# Substitutions in a nanobody against Drosophila C-type lectin 37Da

The starting design was a 121-residue nanobody modelled against C-type lectin 37Da of Drosophila melanogaster, where it lay across a group of strands and a neighbouring helix. All structures and binding effects described here were computed, not measured.

Target sequence: YDKYTTHIQNGNPYNLTVDMTPFIKINESYYVFGQTKVNWYVAYENCRRLQSELVTFETAEEFDAIAAFLNARGDRSEHWTSGNDLGKTGTHYWFSNAQLVTIKRWAPKQPDNAGGREHCIHLGYIYGYSTEFQLNDRPCHNHASSLFKYICEAPKQETVSIVVWK

Starting nanobody: QVQLQESGGGLVQPGGSLRLSCAASGFTFGDYAMYWVRQAPEKGLEWVSTIFKKDGKTYYADSVKGRFTVSRDNAKNTLYLQMNSLKPEDAAQYYCAKFYDDNDEYGLLYRGQGTQVTVSS

Folding the sequences together gives this model.
Amino acid sequence: YDKYTTHIQNGNPYNLTVDMTPFIKINESYYVFGQTKVNWYVAYENCRRLQSELVTFETAEEFDAIAAFLNARGDRSEHWTSGNDLGKTGTHYWFSNAQLVTIKRWAPKQPDNAGGREHCIHLGYIYGYSTEFQLNDRPCHNHASSLFKYICEAPKQETVSIVVWK
Amino acid sequence: QVQLQESGGGLVQPGGSLRLSCAASGFTFGDYAMYWVRQAPEKGLEWVSTIFKKDGKTYYADSVKGRFTVSRDNAKNTLYLQMNSLKPEDAAQYYCAKFYDDNDEYGLLYRGQGTQVTVSS
């Protein structure tokens, strides 16, 4: 992993190098795409360790831009978002900003809360027949088939958070 | 070893055009989606465009749609970015990139040293 070195430091002249996990800007926001498949709670914790949040899709444009990026890298995998109805079954909020999930990108007949256990929202090519990324609800944990990649979104600030060591 | 060499940057006026090139070696170029990303001073890395491997499908950030065109020549192992109607906010170091094969945590990018695009009157 020494193929490149990023050195960003406020006033430190030492020749220290840091291998960093970079956010990438897609349109107006910065994102990290976690490649490890985890349950929703671990996905949430992983984003918090990066001083970020699980992604919110406040607009269809934001959703479509992320879908385009994932399609562009050939990644049709499911990814966790911050969306859930854990606080009030049947009412989906983005956990990261407490706004209603209003975008019209649900897979057909979703969310369905199958078995009364599906409370967390992911995106992906649903049911193997989808030709596009769509939203779906899935069990947040305790289910082997609900281990997904995840998307972290940086806080709404002008700058990307970058970890620098001396 | 993977090598990416960007070229074609320079100084242009607002509304002007540039064509960037990226020479690739050390991997099977036609098997990979290729990316243009850019970095303005004191900013993070920003995704600009992608061209997919076999069907050549292209994707663009909203800020460059309709102005930039990505293309590839797999026979020459070369990636291109045609930039039209350049704006001051397009000024940045431009990199071509591909994903690492062996990074499985956050999908790191190989990139070259970049080529500088400056937009000023």

Numbering is sequential along each chain rather than by an antibody scheme, and residues belong to the binder unless marked as the target's.

Framework residues L45 and W47 formed backbone hydrogen bonds with target K25, and W47 rested against target I24, I26 and F69. Y35 in CDR1, with T50, F52 and Y59 in CDR2, covered the end of the helix around target A72. In CDR3, E105 paired its backbone with that of target Q35, Y106 lay against target V32 and L50, and L108 met target P22. Each step was compared with the best design so far, called the reference.

## Step 1: Y100W

Predicted affinity with Y100W showed no real departure from the reference. Neither aromatic side chain held a steady target contact from this CDR3 position, which may explain the indifference. Some contacts shifted elsewhere, and the substitution was not kept.

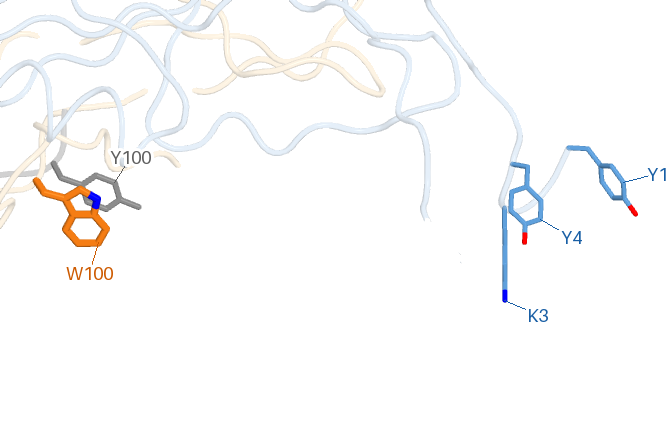
Y100W with target Y1, K3 and Y4, showing the old side chain in gray, the new one in orange and target residues in blue. The close-ups each come from a single predicted structure, whose polar contacts are dashed; only those that persist from model to model count as bonds in the text.

## Step 2: Y59M

Y59M seemed strongly unfavorable to predicted binding and was dropped. The tyrosine had lain against target A68, N71 and A72, whereas the variant could not be placed with confidence. A flexible methionine probably covered this helical surface less well than a flat ring.

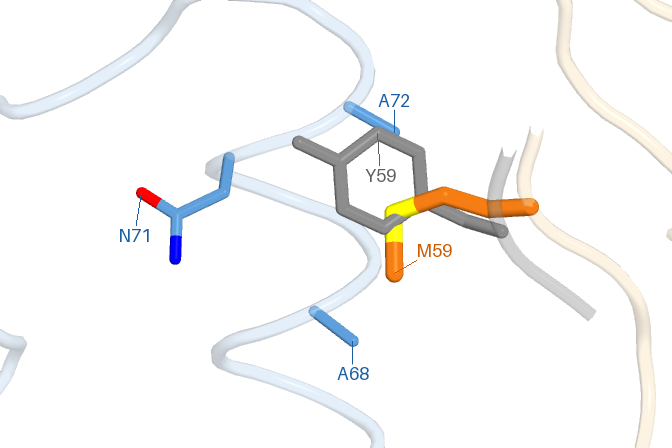
Y59M beside target A68, N71 and A72.

## Step 3: N103D+E105D

The N103D+E105D variant was predicted to be a far worse binder than the reference. N103 had lacked a steady contact and E105 had bonded to target Q35 through its backbone, but the variant had no reliable pose. Added charge or the shorter side chain at 105 might have disturbed CDR3. Neither substitution was kept.

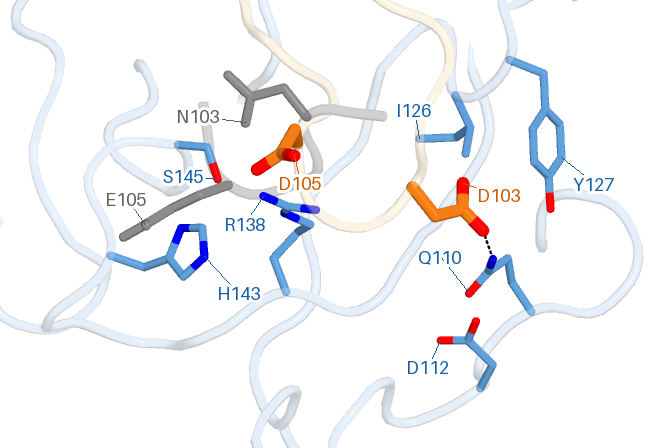
N103D+E105D, with the old binder laid onto the new pose, near target Q110, Y127, R138 and H143.

## Step 4: E105L+Y106F

In terms of computed binding, E105L+Y106F was a large setback and was discarded. The pair removed a charge from the residue bonded to target Q35 and a hydroxyl from the ring on target V32 and L50. No dependable pose emerged, and the two effects could not be separated.

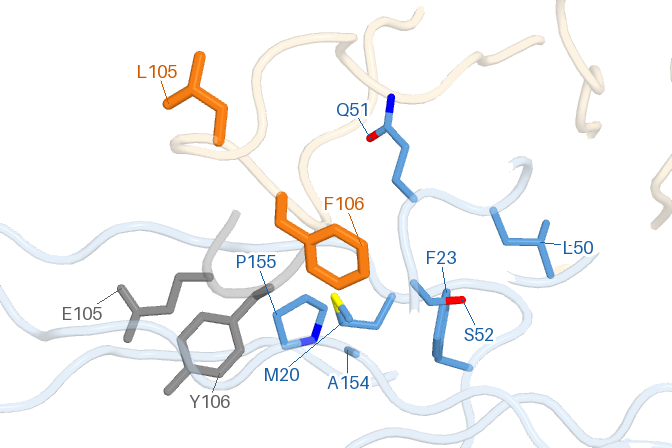
E105L+Y106F, with the old binder laid onto the new pose, near target M20, F23 and L50.

## Step 5: Y106T

Predicted affinity declined sharply with Y106T, leaving the reference unchanged. The variant's placement was uncertain. A short, polar threonine presumably could not cover the hydrophobic surface of target V32 and L50 as tyrosine had.

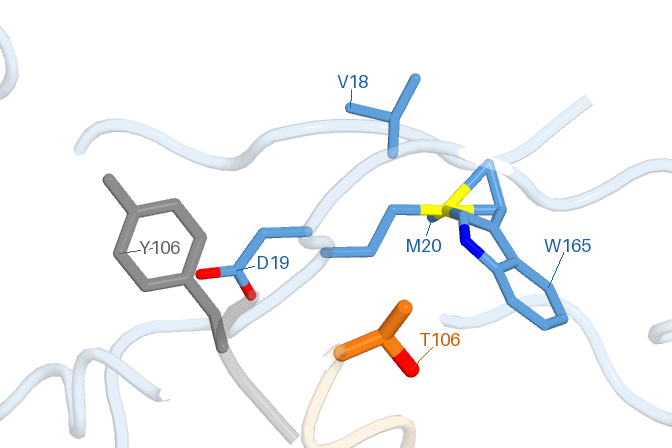
Y106T, with the old binder laid onto the new pose, near target V18, D19, M20 and W165.

## Step 6: Y100D+D102E

Y100D+D102E appeared highly favorable to predicted binding, and the variant became the reference. Neither position had a steady target contact before or after, so contacts did not explain the gain. Exchanging an aromatic residue for an acid while lengthening a nearby acid may have altered the preferred shape or electrostatics of CDR3.

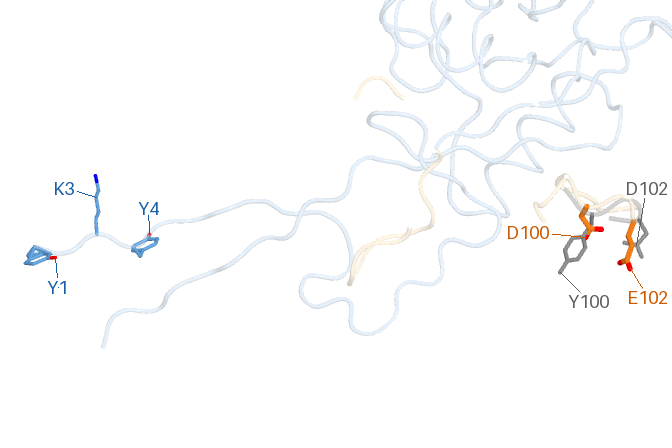
Y100D+D102E with target Y1, K3 and Y4.

## Step 7: A33N

The A33N variant was modelled as a better binder and replaced the reference. Alanine in CDR1 had only grazed target A72, while asparagine also brushed target R73 and G74, suggesting a closer fit at the helix end. Elsewhere, K43 moved away from the like charge of target K25, and F99 lost its contact with target R73.

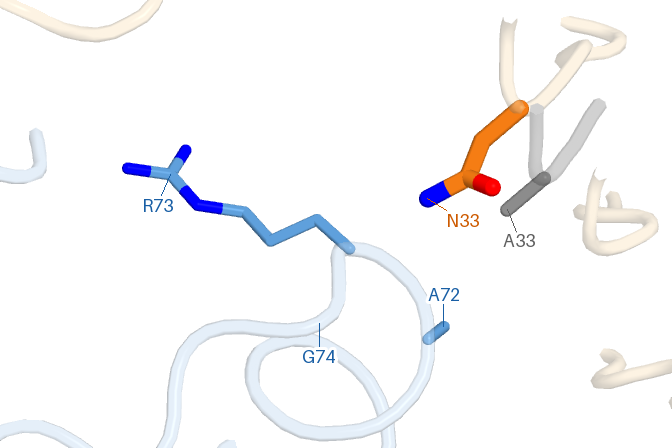
A33N beside target A72, R73 and G74.

## Step 8: G30S

For predicted binding, G30S was neither a gain nor a loss, and it was not retained. Neither glycine nor serine engaged the target steadily from this CDR1 position. Among other shifts, K43 again approached target K25 without an evident net cost.

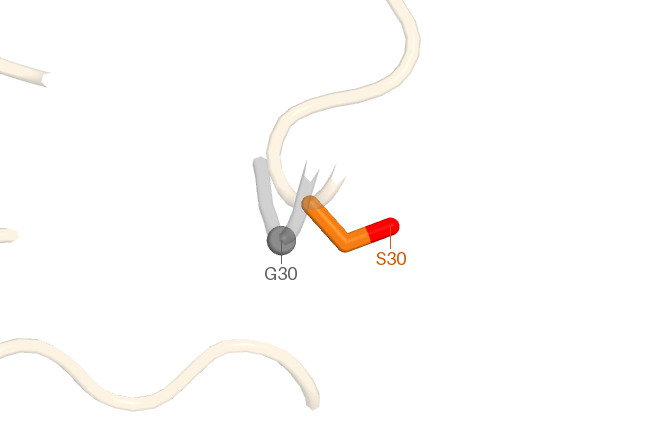
G30S, with no target residue close enough to be drawn.

## Step 9: E105D

Computed affinity fell with E105D, so glutamate stayed. Both acids made the same backbone hydrogen bond with target Q35, leaving the decline unexplained by contacts. Since the charge was also unchanged, the shorter side chain may have suited the loop's conformation less well.

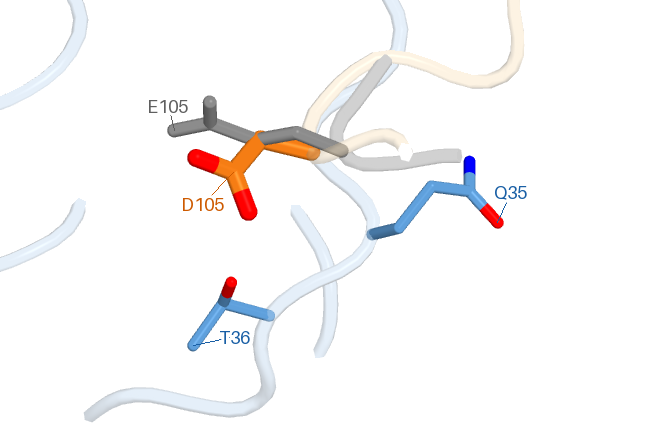
E105D beside target Q35 and T36.

## Step 10: F52M+Y106I

Placed in the reference, F52M+Y106I seemed very unfavorable to modelled binding and was set aside. F52 had covered target A72, R73 and G74, of which methionine retained only A72. Y106 had contacted target P22, V32, G34 and L50; isoleucine kept the first two and gained target Y4. Both positions thus lost a ring and some former contacts, and either could have contributed.

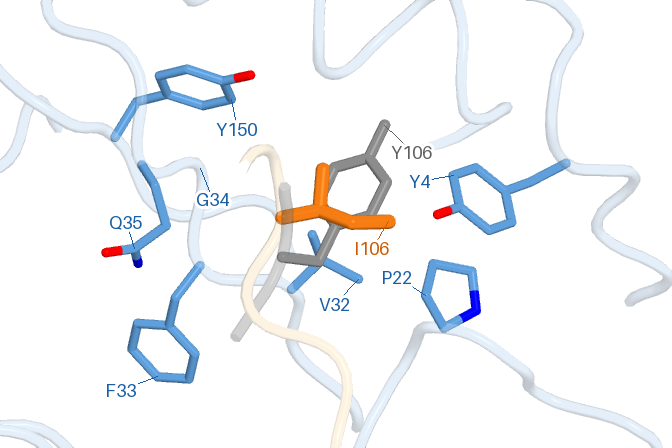
Y106I among target Y4, P22, V32 and G34.

## Step 11: Y106M

The Y106M variant was predicted to bind far worse than the reference and was not kept. No trustworthy pose replaced the one in which tyrosine had spanned target P22, V32, G34 and L50. Together with the earlier substitutions here, this suggested that hydrophobicity alone could not stand in for the broad tyrosine ring.

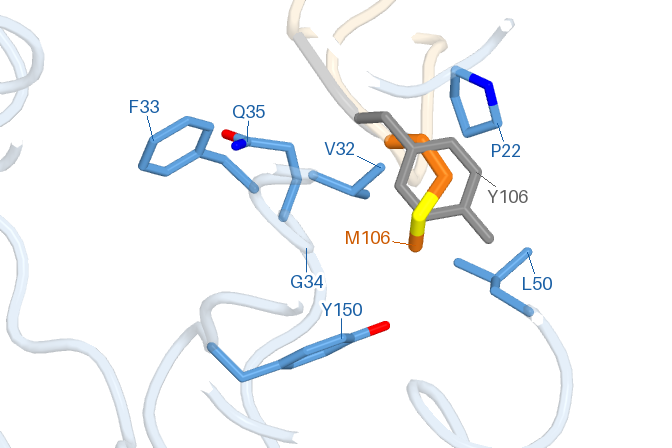
Y106M among target P22, V32, G34 and L50.

## Step 12: E102D

In terms of expected binding, E102D was a move backward, and E102 remained. Neither acid contacted the target steadily, although other contacts shifted, including the loss of L108 from target P22. This reversal of one substitution from step 6 implied that E102 had contributed to that gain, perhaps through loop shape. The share due to D100 remained unknown.

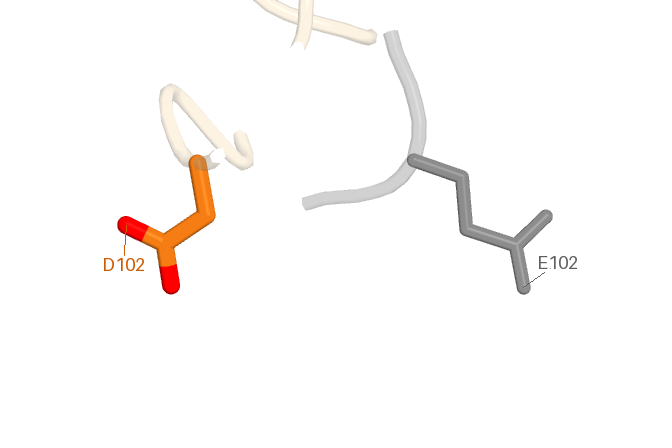
E102D, with the old binder laid onto the new pose and no target residue near enough to be drawn.

## Step 13: D104Q

With D104Q, predicted affinity stayed about level with the reference, which was retained. Aspartate and glutamine each only skimmed target Q35, consistent with a peripheral position where charge mattered little.

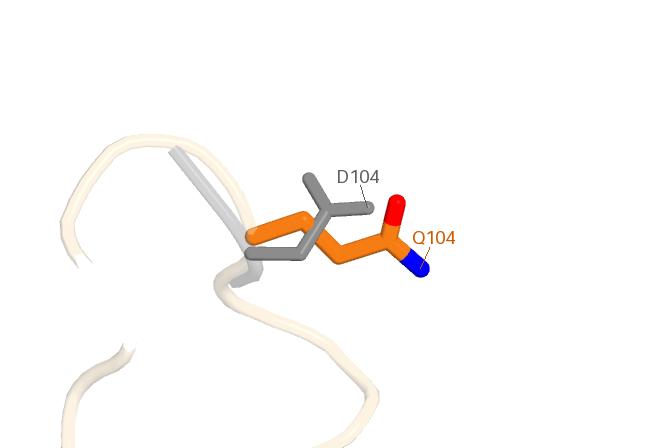
D104Q, with no target residue within drawing range.

## Step 14: F52Q

F52Q appeared favorable to computed binding and was carried forward. Phenylalanine had rested on target A72, R73 and G74, whereas glutamine formed hydrogen bonds to the backbone of target N71 and A72. The last turn of a helix often exposes carbonyl groups, so an amide donor plausibly suited this site better than a nonpolar ring.

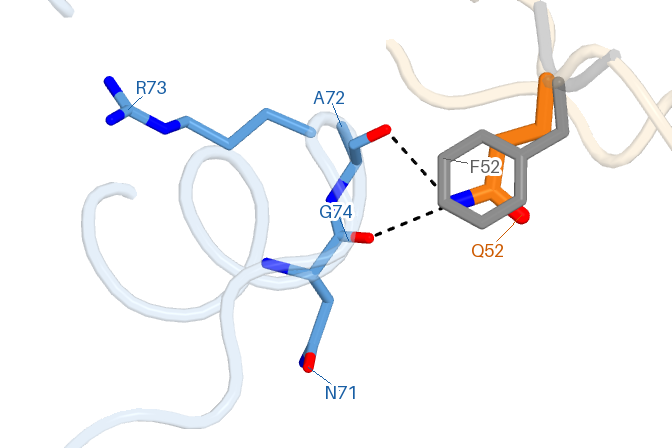
F52Q beside target N71, A72, R73 and G74.

## Step 15: Y59T

The Y59T variant was a worse predicted binder than the reference and was dropped. Tyrosine had contacted target N71 and A72, while threonine met target A68 and A72. New framework contacts from P41 and E42 did not make up the difference. As with methionine, losing the ring against the helix was the likely cost.

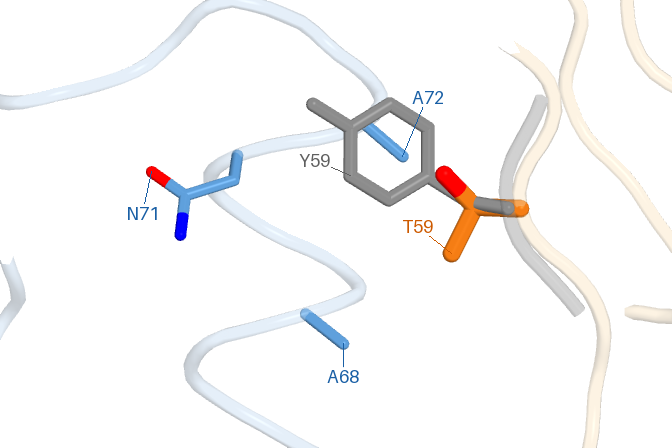
Y59T beside target A68, N71 and A72.

## Step 16: N33V

In modelled binding, N33V brought neither gain nor loss, and asparagine stayed. Valine kept light contact with target A72 and R73 but not G74. Since a nonpolar residue served about equally, the earlier advantage over alanine may have owed more to size than to polarity.

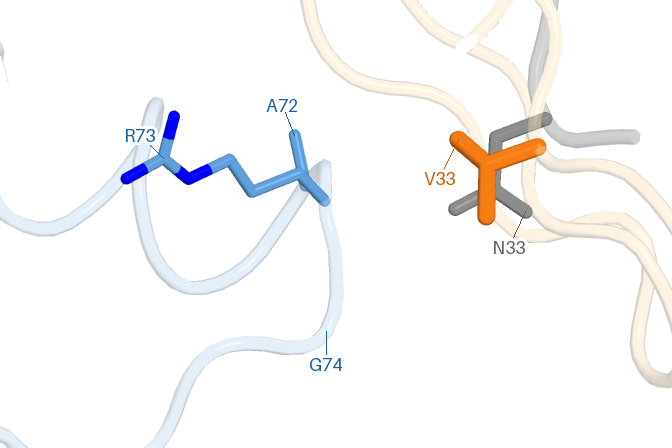
N33V beside target A72, R73 and G74.

## Step 17: D104Q

Predicted affinity improved slightly when D104Q was made in the reference that now carried Q52, and the substitution was kept. Both residues again made only glancing contact with target Q35, which offered no explanation. Given the neutral result in step 13, the benefit was marginal and possibly dependent on the background.

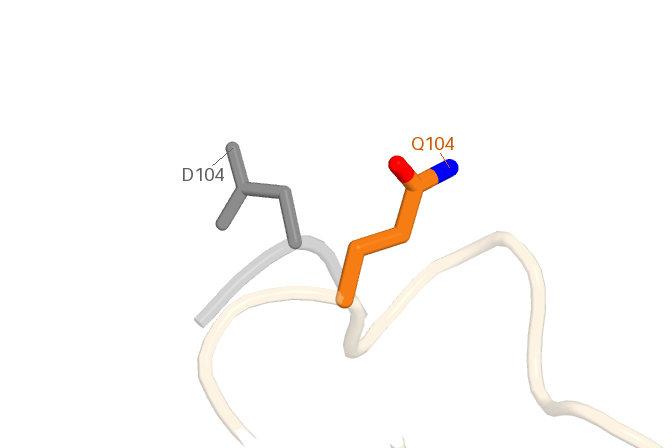
D104Q, again with no target residue close enough to be drawn.

## A33N+F52Q+Y100D+D102E+D104Q

The best design of the series carried these five substitutions and was predicted to bind far better than the start.

Final nanobody: QVQLQESGGGLVQPGGSLRLSCAASGFTFGDYNMYWVRQAPEKGLEWVSTIQKKDGKTYYADSVKGRFTVSRDNAKNTLYLQMNSLKPEDAAQYYCAKFDDENQEYGLLYRGQGTQVTVSS

Its interface was modelled with confidence. N33 now formed a hydrogen bond to the backbone of target R73, beside those from Q52, while K43 lay near the like charge of target K25.

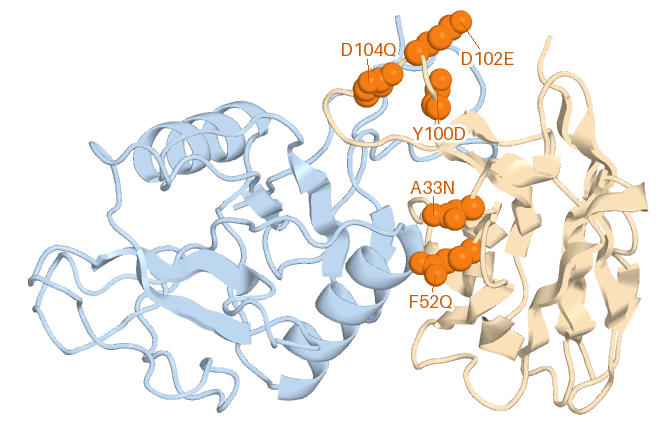
The final complex, with the target in pale blue, the binder in pale orange and side chains that differ from the start as orange spheres.

The predictions favored a binder that held three neighbouring surfaces. In the framework, L45 and W47 paired with the backbone of target K25, W47 covered a hydrophobic patch, and D62 bonded to target N27, although none of these was varied. At the helix, the preferred residues were tyrosine at 59, a hydrogen-bonding glutamine at 52, and something larger than alanine at 33, either asparagine or valine. In CDR3, they were tyrosine at 106, over target P22, V32, G34 and L50, and glutamate at 105, beside target Q35. D100 together with E102 was also favored despite lacking steady contacts, while the substitutions at 30 and 104 mattered little.

The predictions argued against shortening E102 or E105 to aspartate and, above all, against replacing Y59 or Y106 with a nonaromatic side chain.